# Binding the sheet edge of a CinA family protein

The surface covered by this binder is an exposed β-strand with helices and loops around it. The strand offers backbone groups for hydrogen bonding, and beside it lies a patch of leucines with an arginine at its rim. The target is a CinA family protein from Streptosporangiaceae, possibly a single domain of it, and its partner is a 64-residue minibinder.

Target sequence: MIALLAGRGETVAVAESLTAGLIGAALTTPPGASAAFTGGVLSYATELKRRLLGVPSDLLEREGAVHPGVAAAMAAGVRELTGATYGLAATGVAGPDPQDGKPVGTVHLAVSGPAGRVWHRDLHLNGTREEIRRCTANEAVDLLRAALEPSPEEHSG

Starting binder sequence: GDDDDDDPDAIVFLSAAMSEERARKTIEIVAEEVGDANVRIELSPDMPPATRRRLLGAIRRLFN

Backbone model:
Amino acid sequence: MIALLAGRGETVAVAESLTAGLIGAALTTPPGASAAFTGGVLSYATELKRRLLGVPSDLLEREGAVHPGVAAAMAAGVRELTGATYGLAATGVAGPDPQDGKPVGTVHLAVSGPAGRVWHRDLHLNGTREEIRRCTANEAVDLLRAALEPSPEEHSG
Amino acid sequence: GDDDDDDPDAIVFLSAAMSEERARKTIEIVAEEVGDANVRIELSPDMPPATRRRLLGAIRRLFN
């Protein structure tokens, strides 16, 4: 996957919240992965999702930070901030407490790519905080893989 | 105290895969957008040393 990006002259950046760096770590585990990983944003404060990643303030006010639209905006924002070809984002609730009216295990993933393309995945995970964070990272990497594979017309959105 | 800088509101990580020009532009955007928020910029140790030194200088000037 990262080797495919590197061979195409393409890059990826990540926007992480609940996963606190686990997505970036998963992406860079294979040898040579650093050639395509431009970096990312670990955003702990909701306000910085707006300021650094361009997440609309009205969306954050209506829906909170755990929402599929927020994941999509985070992915687009980190892509634009870093100049990467793809942005990959995750927002969700690892626990132990619910957040933004959402139960533990609620996770939204997004990939932003060229020409305004967006891929989404919504998760409802069970497990400990550590298990939720790790599963989220694995699913985020899988979503990026799916976005990179040529396939007959995947549905946007 | 709690003047410890290990609790930022966000961390922006820039890796060696970024060109120096893009990395500098990213640093400038972050400095402009964050105001007084506690944001840390981290540079990959794999960046060429001269590039890393120049970018650290820019960070220090912009995040004073």

All structures here are computed, and each change in binding reflects a model's assessment of the predicted interface, not a measurement.

In the starting design, the binder's first strand and its flanking loops run along the target's strand. Binder Asp9, Ile11, Phe13 and Ser15 pair backbone to backbone with the target between Thr38 and Ala45. The binder's first helix lies alongside, bringing Thr26, Ile29, Val30 and Val34 against the patch formed by target Leu52 and Leu81. Each trial makes a mutation in the best design so far, initially this one.

## 1. Glu33Asp

Glu33Asp is predicted to be tolerated. This position in the binder's first helix hydrogen-bonds to target Arg51 through its backbone, and the shorter acid keeps that bond, which probably explains the unchanged result. The starting design stays in place.

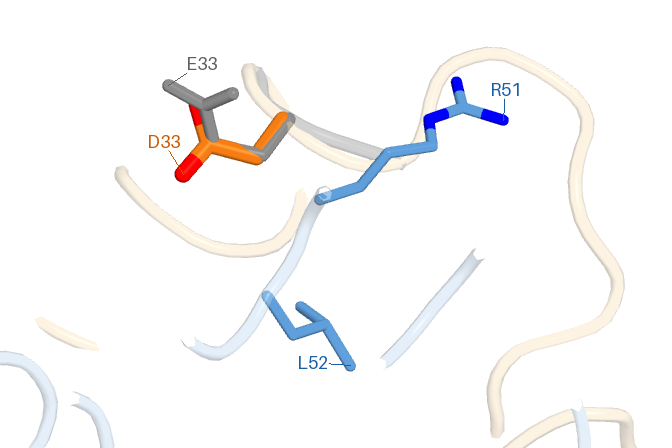
Glu33Asp, with the old side chain in gray, the new one in orange, and target Arg51 and Leu52 in blue. Throughout, dashed lines are the polar contacts of just the one model drawn; the description keeps to bonds found in a majority of the models.

## 2. Asp9Glu

Computed binding holds steady with Asp9Glu, which is not kept. In the loop leading into the binder's first strand, either acid pairs with the backbone of target Tyr44 and Ala45 and rests against Ala45 and Leu48. The extra methylene finds no new partner.

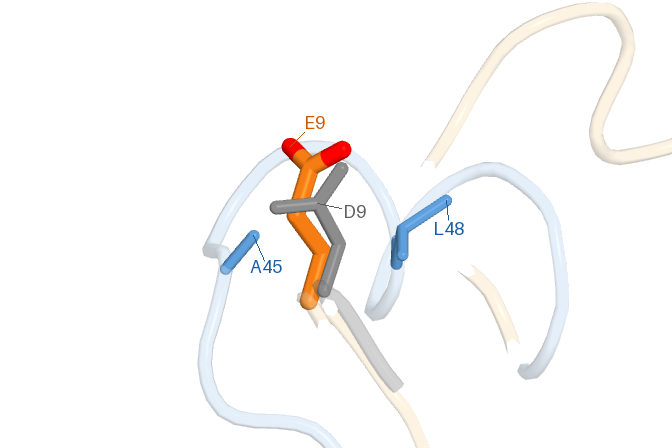
Asp9Glu beside target Ala45 and Leu48.

## 3. Phe13Lys

Phe13Lys leaves predicted binding about where it was. On the binder's first strand, the phenylalanine lies against target Phe37 and Gly39, whereas lysine leans on Leu42. Both keep the backbone pairing with target Gly40, suggesting that this pairing matters more than the aromatic ring. Phe13 stays.

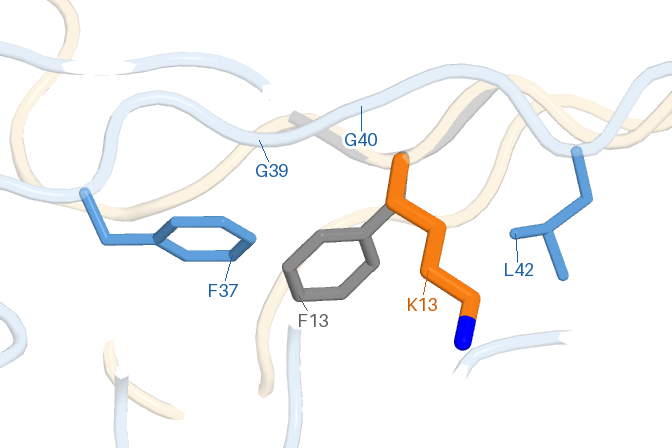
Phe13Lys with target Phe37, Gly39, Gly40 and Leu42.

## 4. Asp9Asn

Asp9Asn is computed to be neutral and is not adopted. The amide preserves the backbone bonds to target Tyr44 and Ala45 and the contacts with Ala45 and Leu48. Elsewhere, binder Asp36 gains a salt bridge to target Arg51, without net benefit. Since Asp, Glu and Asn fare alike, charge seems unimportant at position 9.

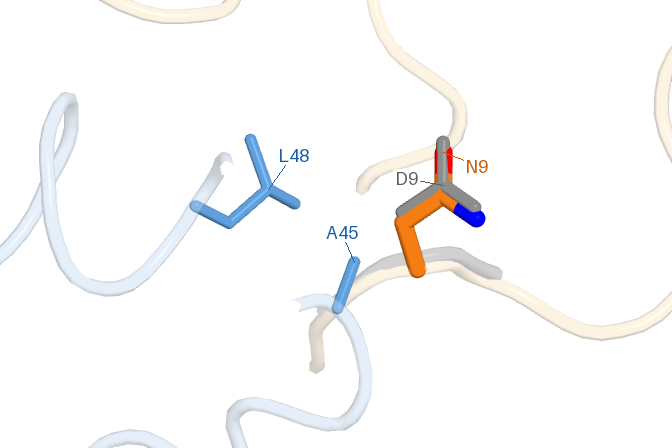
Asp9Asn beside target Ala45 and Leu48.

## 5. Glu33Arg

Glu33Arg is predicted to boost binding. Glutamate offers only its backbone hydrogen bond to target Arg51. Arginine retains this, lays its side chain against Arg51 and Leu52, and hydrogen-bonds to the backbone of Leu52, although binder Val34 loses touch with that leucine.

Arginine is long and ends in hydrogen-bond donors, so it can satisfy a backbone carbonyl as a carboxylate cannot. That probably accounts for the gain, even beside a positively charged target residue. This variant becomes the best design so far.

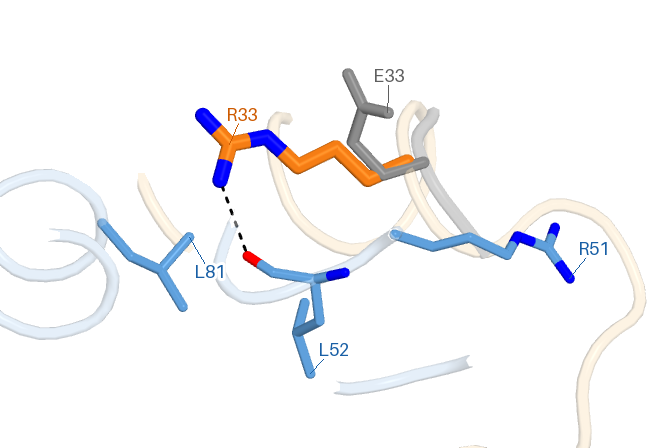
Glu33Arg with target Arg51, Leu52 and Leu81.

## 6. Ala17Ser

With Ala17Ser, computed binding is essentially unchanged. Alanine, in the loop after the binder's first strand, touches target Ala35 and Thr38. Serine keeps the Ala35 contact, gives up Thr38 and hydrogen-bonds to the backbone of target Ser34 and Phe37. The new bonds may only repay the cost of taking a hydroxyl out of water. Ala17 is retained.

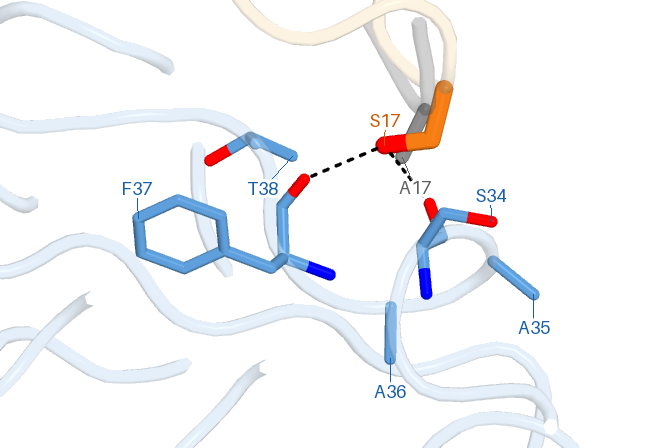
Ala17Ser near target Ser34, Ala35, Ala36, Phe37 and Thr38.

## 7. Ser15Arg

Computed binding goes up with Ser15Arg. Just past the binder's first strand, serine pairs with the backbone of target Thr38, hydrogen-bonds to the backbone of Phe37 and contacts both residues. Arginine does all this and also reaches Gly39. Nearby, binder Phe13 gains contacts with target Val14, Gly40 and Leu42.

The benefit may therefore come from a closer fit of this whole stretch as well as from the arginine itself. The best design so far now carries Ser15Arg/Glu33Arg.

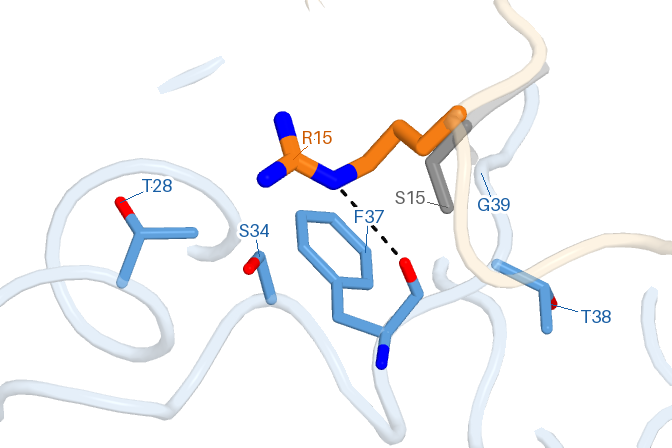
Ser15Arg with target Thr28, Ser34, Phe37, Thr38 and Gly39.

## 8. Leu14Tyr

Leu14Tyr is predicted to diminish binding and is dropped. Both residues at this strand position only graze target Thr38 and Gly39. With tyrosine, however, neighboring binder Arg15 loses its hydrogen bond to the target's Phe37 backbone and its contact with Gly39. The larger ring seems to disturb a neighbor while adding nothing itself.

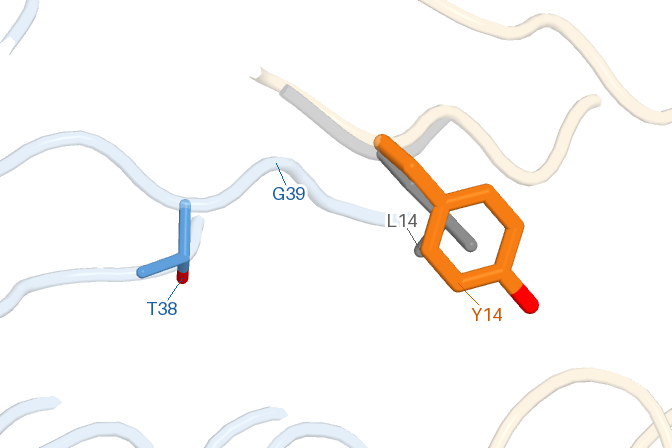
Leu14Tyr near target Thr38 and Gly39.

## 9. Thr26Val

Thr26Val is predicted to be tolerated, without a gain. Threonine, in the binder's first helix, sits against target Leu81 and hydrogen-bonds to its backbone. Valine has nearly the same shape and keeps the packing without the bond, so the hydroxyl appears dispensable. Thr26 remains.

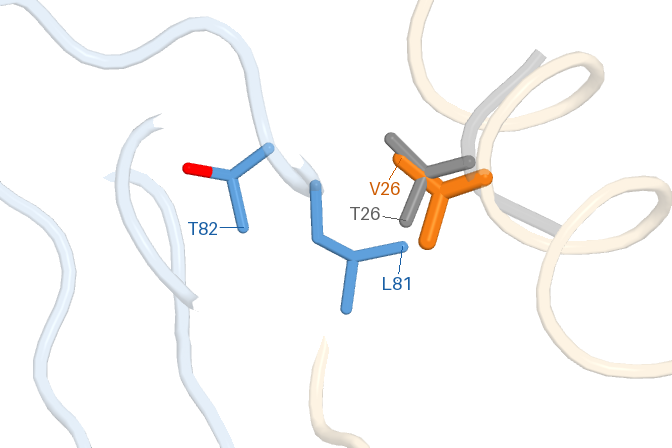
Thr26Val beside target Leu81 and Thr82.

## 10. Asp7Pro

Asp7Pro makes no appreciable difference to computed binding. Neither residue has a lasting contact with the target from this part of the binder's N-terminal loop, which is probably why removing a charge and restricting the backbone matter so little. The mutation is set aside.

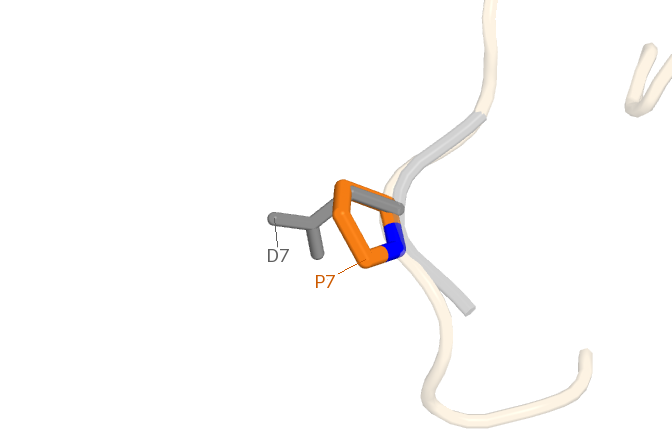
Asp7Pro, with no target residue close enough to be drawn.

## 11. Ala17Trp

Ala17Trp is computed to be unfavorable and is discarded. In the best design so far, alanine nestles against target Ala35, Ala36 and Thr38, but the much larger tryptophan contacts only Ala35. Contacts also shift farther away, where binder Val34 trades its backbone hydrogen bond to target Arg51 for packing. Together with the tolerated serine, this suggests that position 17 suits a small side chain.

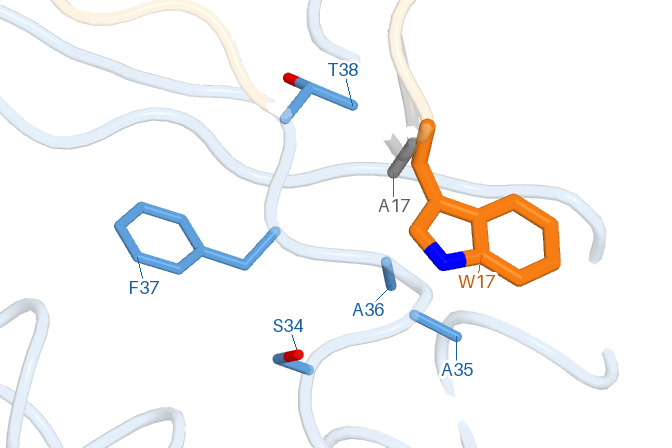
Ala17Trp near target Ser34, Ala35, Ala36, Phe37 and Thr38.

## 12. Met47Phe

Predicted binding stays level with Met47Phe. This binder loop position has no consistent contact with the target before or after, so the ring apparently has nothing to engage. Met47 is kept.

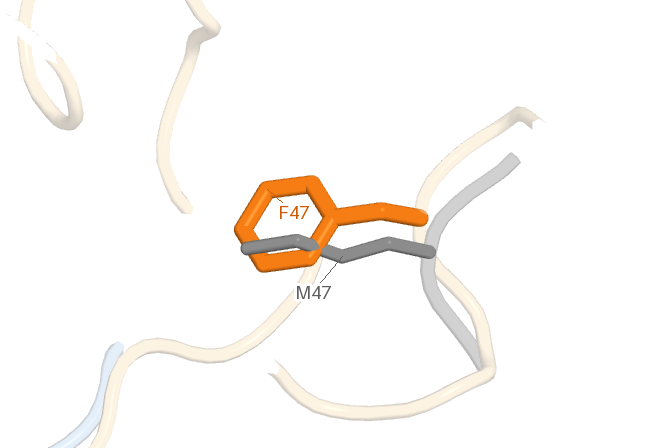
Met47Phe, with no target residue near enough to show.

## 13. Gly35Asp

Gly35Asp is predicted to destabilize the complex severely. Glycine sits in the loop after the binder's first helix and only brushes target Arg51. The variant cannot be placed reliably on the target, so there are no trustworthy new contacts to explain the loss. One possibility is that this turn needs a backbone conformation that glycine adopts easily and aspartate does not. Gly35 stays.

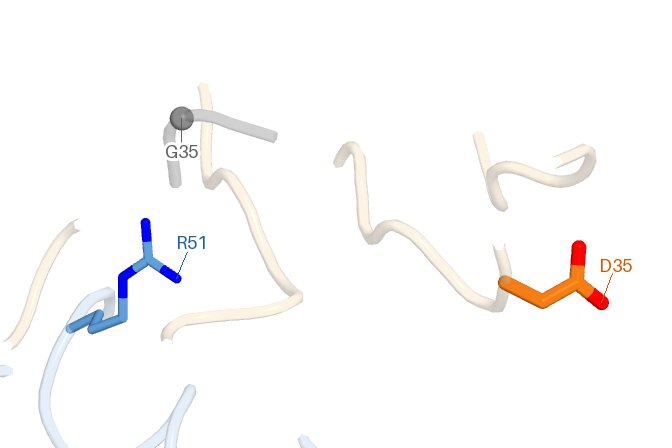
Gly35Asp near target Arg51, with the variant laid onto the earlier design's pose.

## 14. Asp3Asn

Asp3Asn is computed to have little effect and is not carried forward. The position lies near the binder's N-terminus, where neither the acid nor the amide makes steady contact with the target.

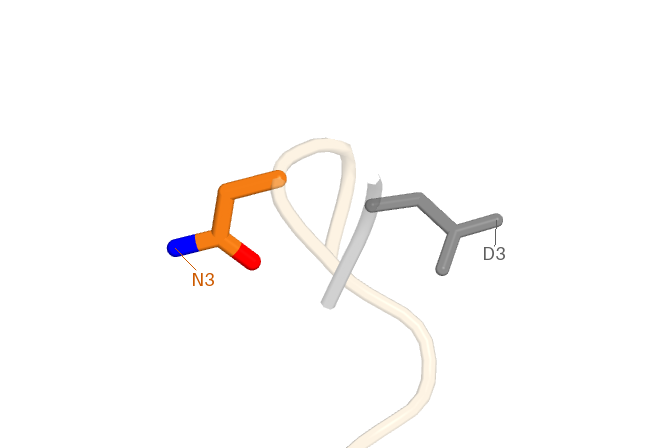
Asp3Asn, with the old binder laid onto the new pose and no target residue close enough to be drawn.

## 15. Met18Lys

Computed binding goes down with Met18Lys. From the loop before the binder's first helix, methionine lies against target Thr38 and Thr82, spanning the strand and the adjacent helix. Lysine leaves both, instead touching target Thr11 and hydrogen-bonding to the backbone of Gly9. Binder Arg15 also loses its bond to target Phe37 and its contact with Gly39.

A charged tip probably fits poorly where the nonpolar methionine sits, and the new contacts appear not to compensate. Met18 is retained.

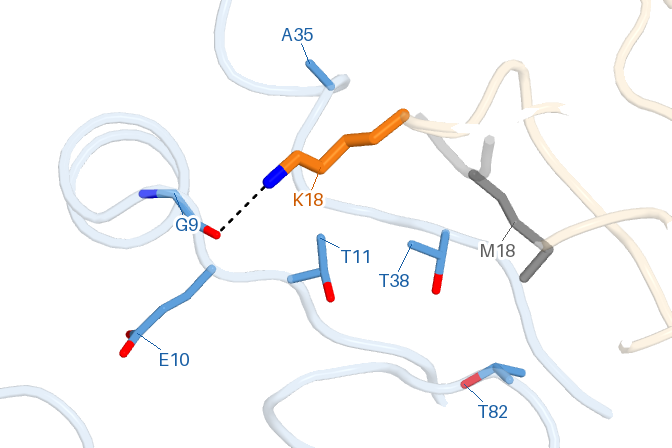
Met18Lys with target Gly9, Thr11, Thr38 and Thr82 among the residues drawn.

## 16. Val12Trp

Val12Trp is predicted to be highly damaging and is rejected. Valine, on the binder's first strand, makes only glancing contact with target Gly40, Val41 and Leu52. Tryptophan presses against Gly40, Val41, Val78, Leu81 and Thr82. Meanwhile, binder Ile11 loses contact with target Tyr44, and binder Arg15 loses its hydrogen bond to Phe37.

Losses on both sides of the mutation suggest that the indole acts as a wedge and disturbs the strand's fit. A side chain can touch more of the target and still lower predicted binding.

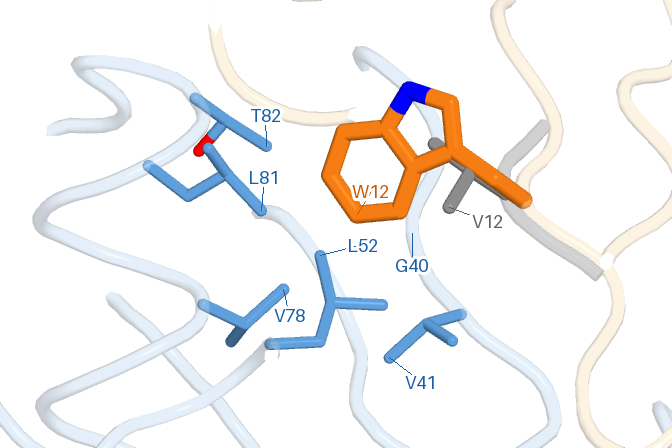
Val12Trp with target Gly40, Val41, Leu52, Val78, Leu81 and Thr82.

## 17. Arg33Ile

Arg33Ile is predicted to diminish binding. Isoleucine keeps the backbone hydrogen bond to target Arg51 and lies against Arg51 and Leu52, but its side chain cannot bond to the Leu52 backbone. Glu, Asp and Ile all lack that bond, which supports the inference that arginine's advantage comes from its polar tip more than from packing. Arg33 is kept.

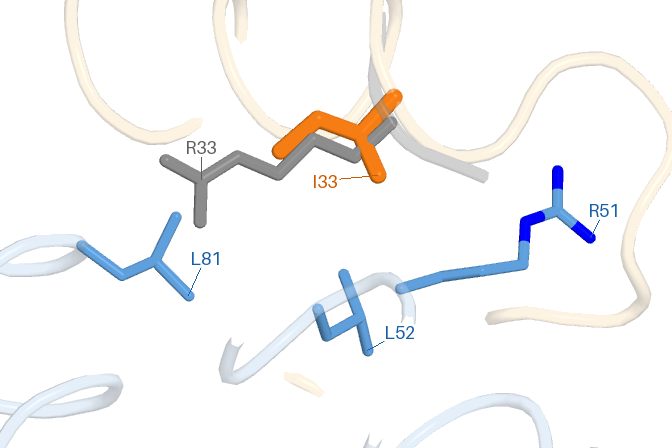
Arg33Ile with target Arg51, Leu52 and Leu81.

## 18. Val30Tyr

With Val30Tyr, computed binding goes down sharply. Valine, in the binder's first helix, fits against target Leu52 and Leu81, whereas tyrosine hardly engages either. Binder Val12 and Val39 pick up contact with Leu52 instead. The long, polar-tipped ring probably cannot occupy the compact hydrophobic space, forcing the surroundings to repack. Val30 stays.

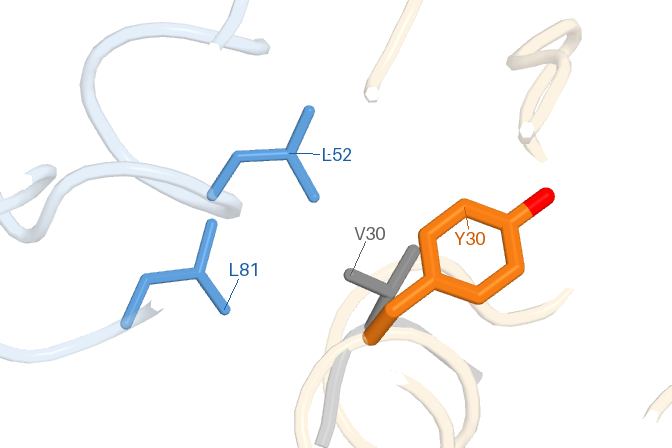
Val30Tyr beside target Leu52 and Leu81.

## The final design and what the target wants

The best design overall is Ser15Arg/Glu33Arg, which has a confidently modelled interface and is predicted to bind better than the starting design.

Final binder sequence: GDDDDDDPDAIVFLRAAMSEERARKTIEIVAERVGDANVRIELSPDMPPATRRRLLGAIRRLFN

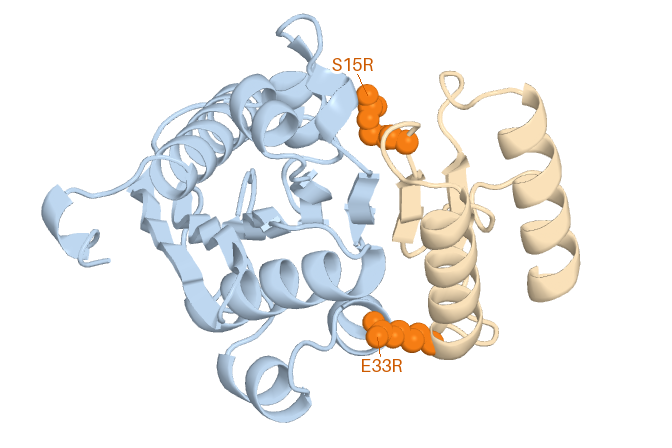
The final complex, with the target in pale blue, the binder in pale orange and the side chains of Ser15Arg/Glu33Arg as orange spheres.

The predictions favor a binder that extends the target's sheet, with binder positions 9, 11, 13 and 15 pairing along the target backbone from Thr38 to Ala45. Some side chains can vary while that pairing holds: in the starting design, position 9 accepts Asp, Glu or Asn, and position 13 accepts Phe or Lys.

Beside the strand, they favor nonpolar side chains of modest size, with binder Val30 against target Leu52 and Leu81, and binder Met18 against target Thr38 and Thr82. Position 26 can be Thr or Val, and position 17 does best with a small residue such as Ala or Ser. Arginine is preferred at binder positions 15 and 33, where it combines packing with a hydrogen bond to the target backbone, at Phe37 and Leu52 respectively.

The substitutions tried away from the interface, at binder positions 3, 7 and 47, bring no predicted benefit. The predictions argue against lysine at 18, isoleucine in place of Arg33 and bulky aromatics at 14 or 17, and most strongly against tryptophan at 12, tyrosine at 30 and aspartate in place of Gly35.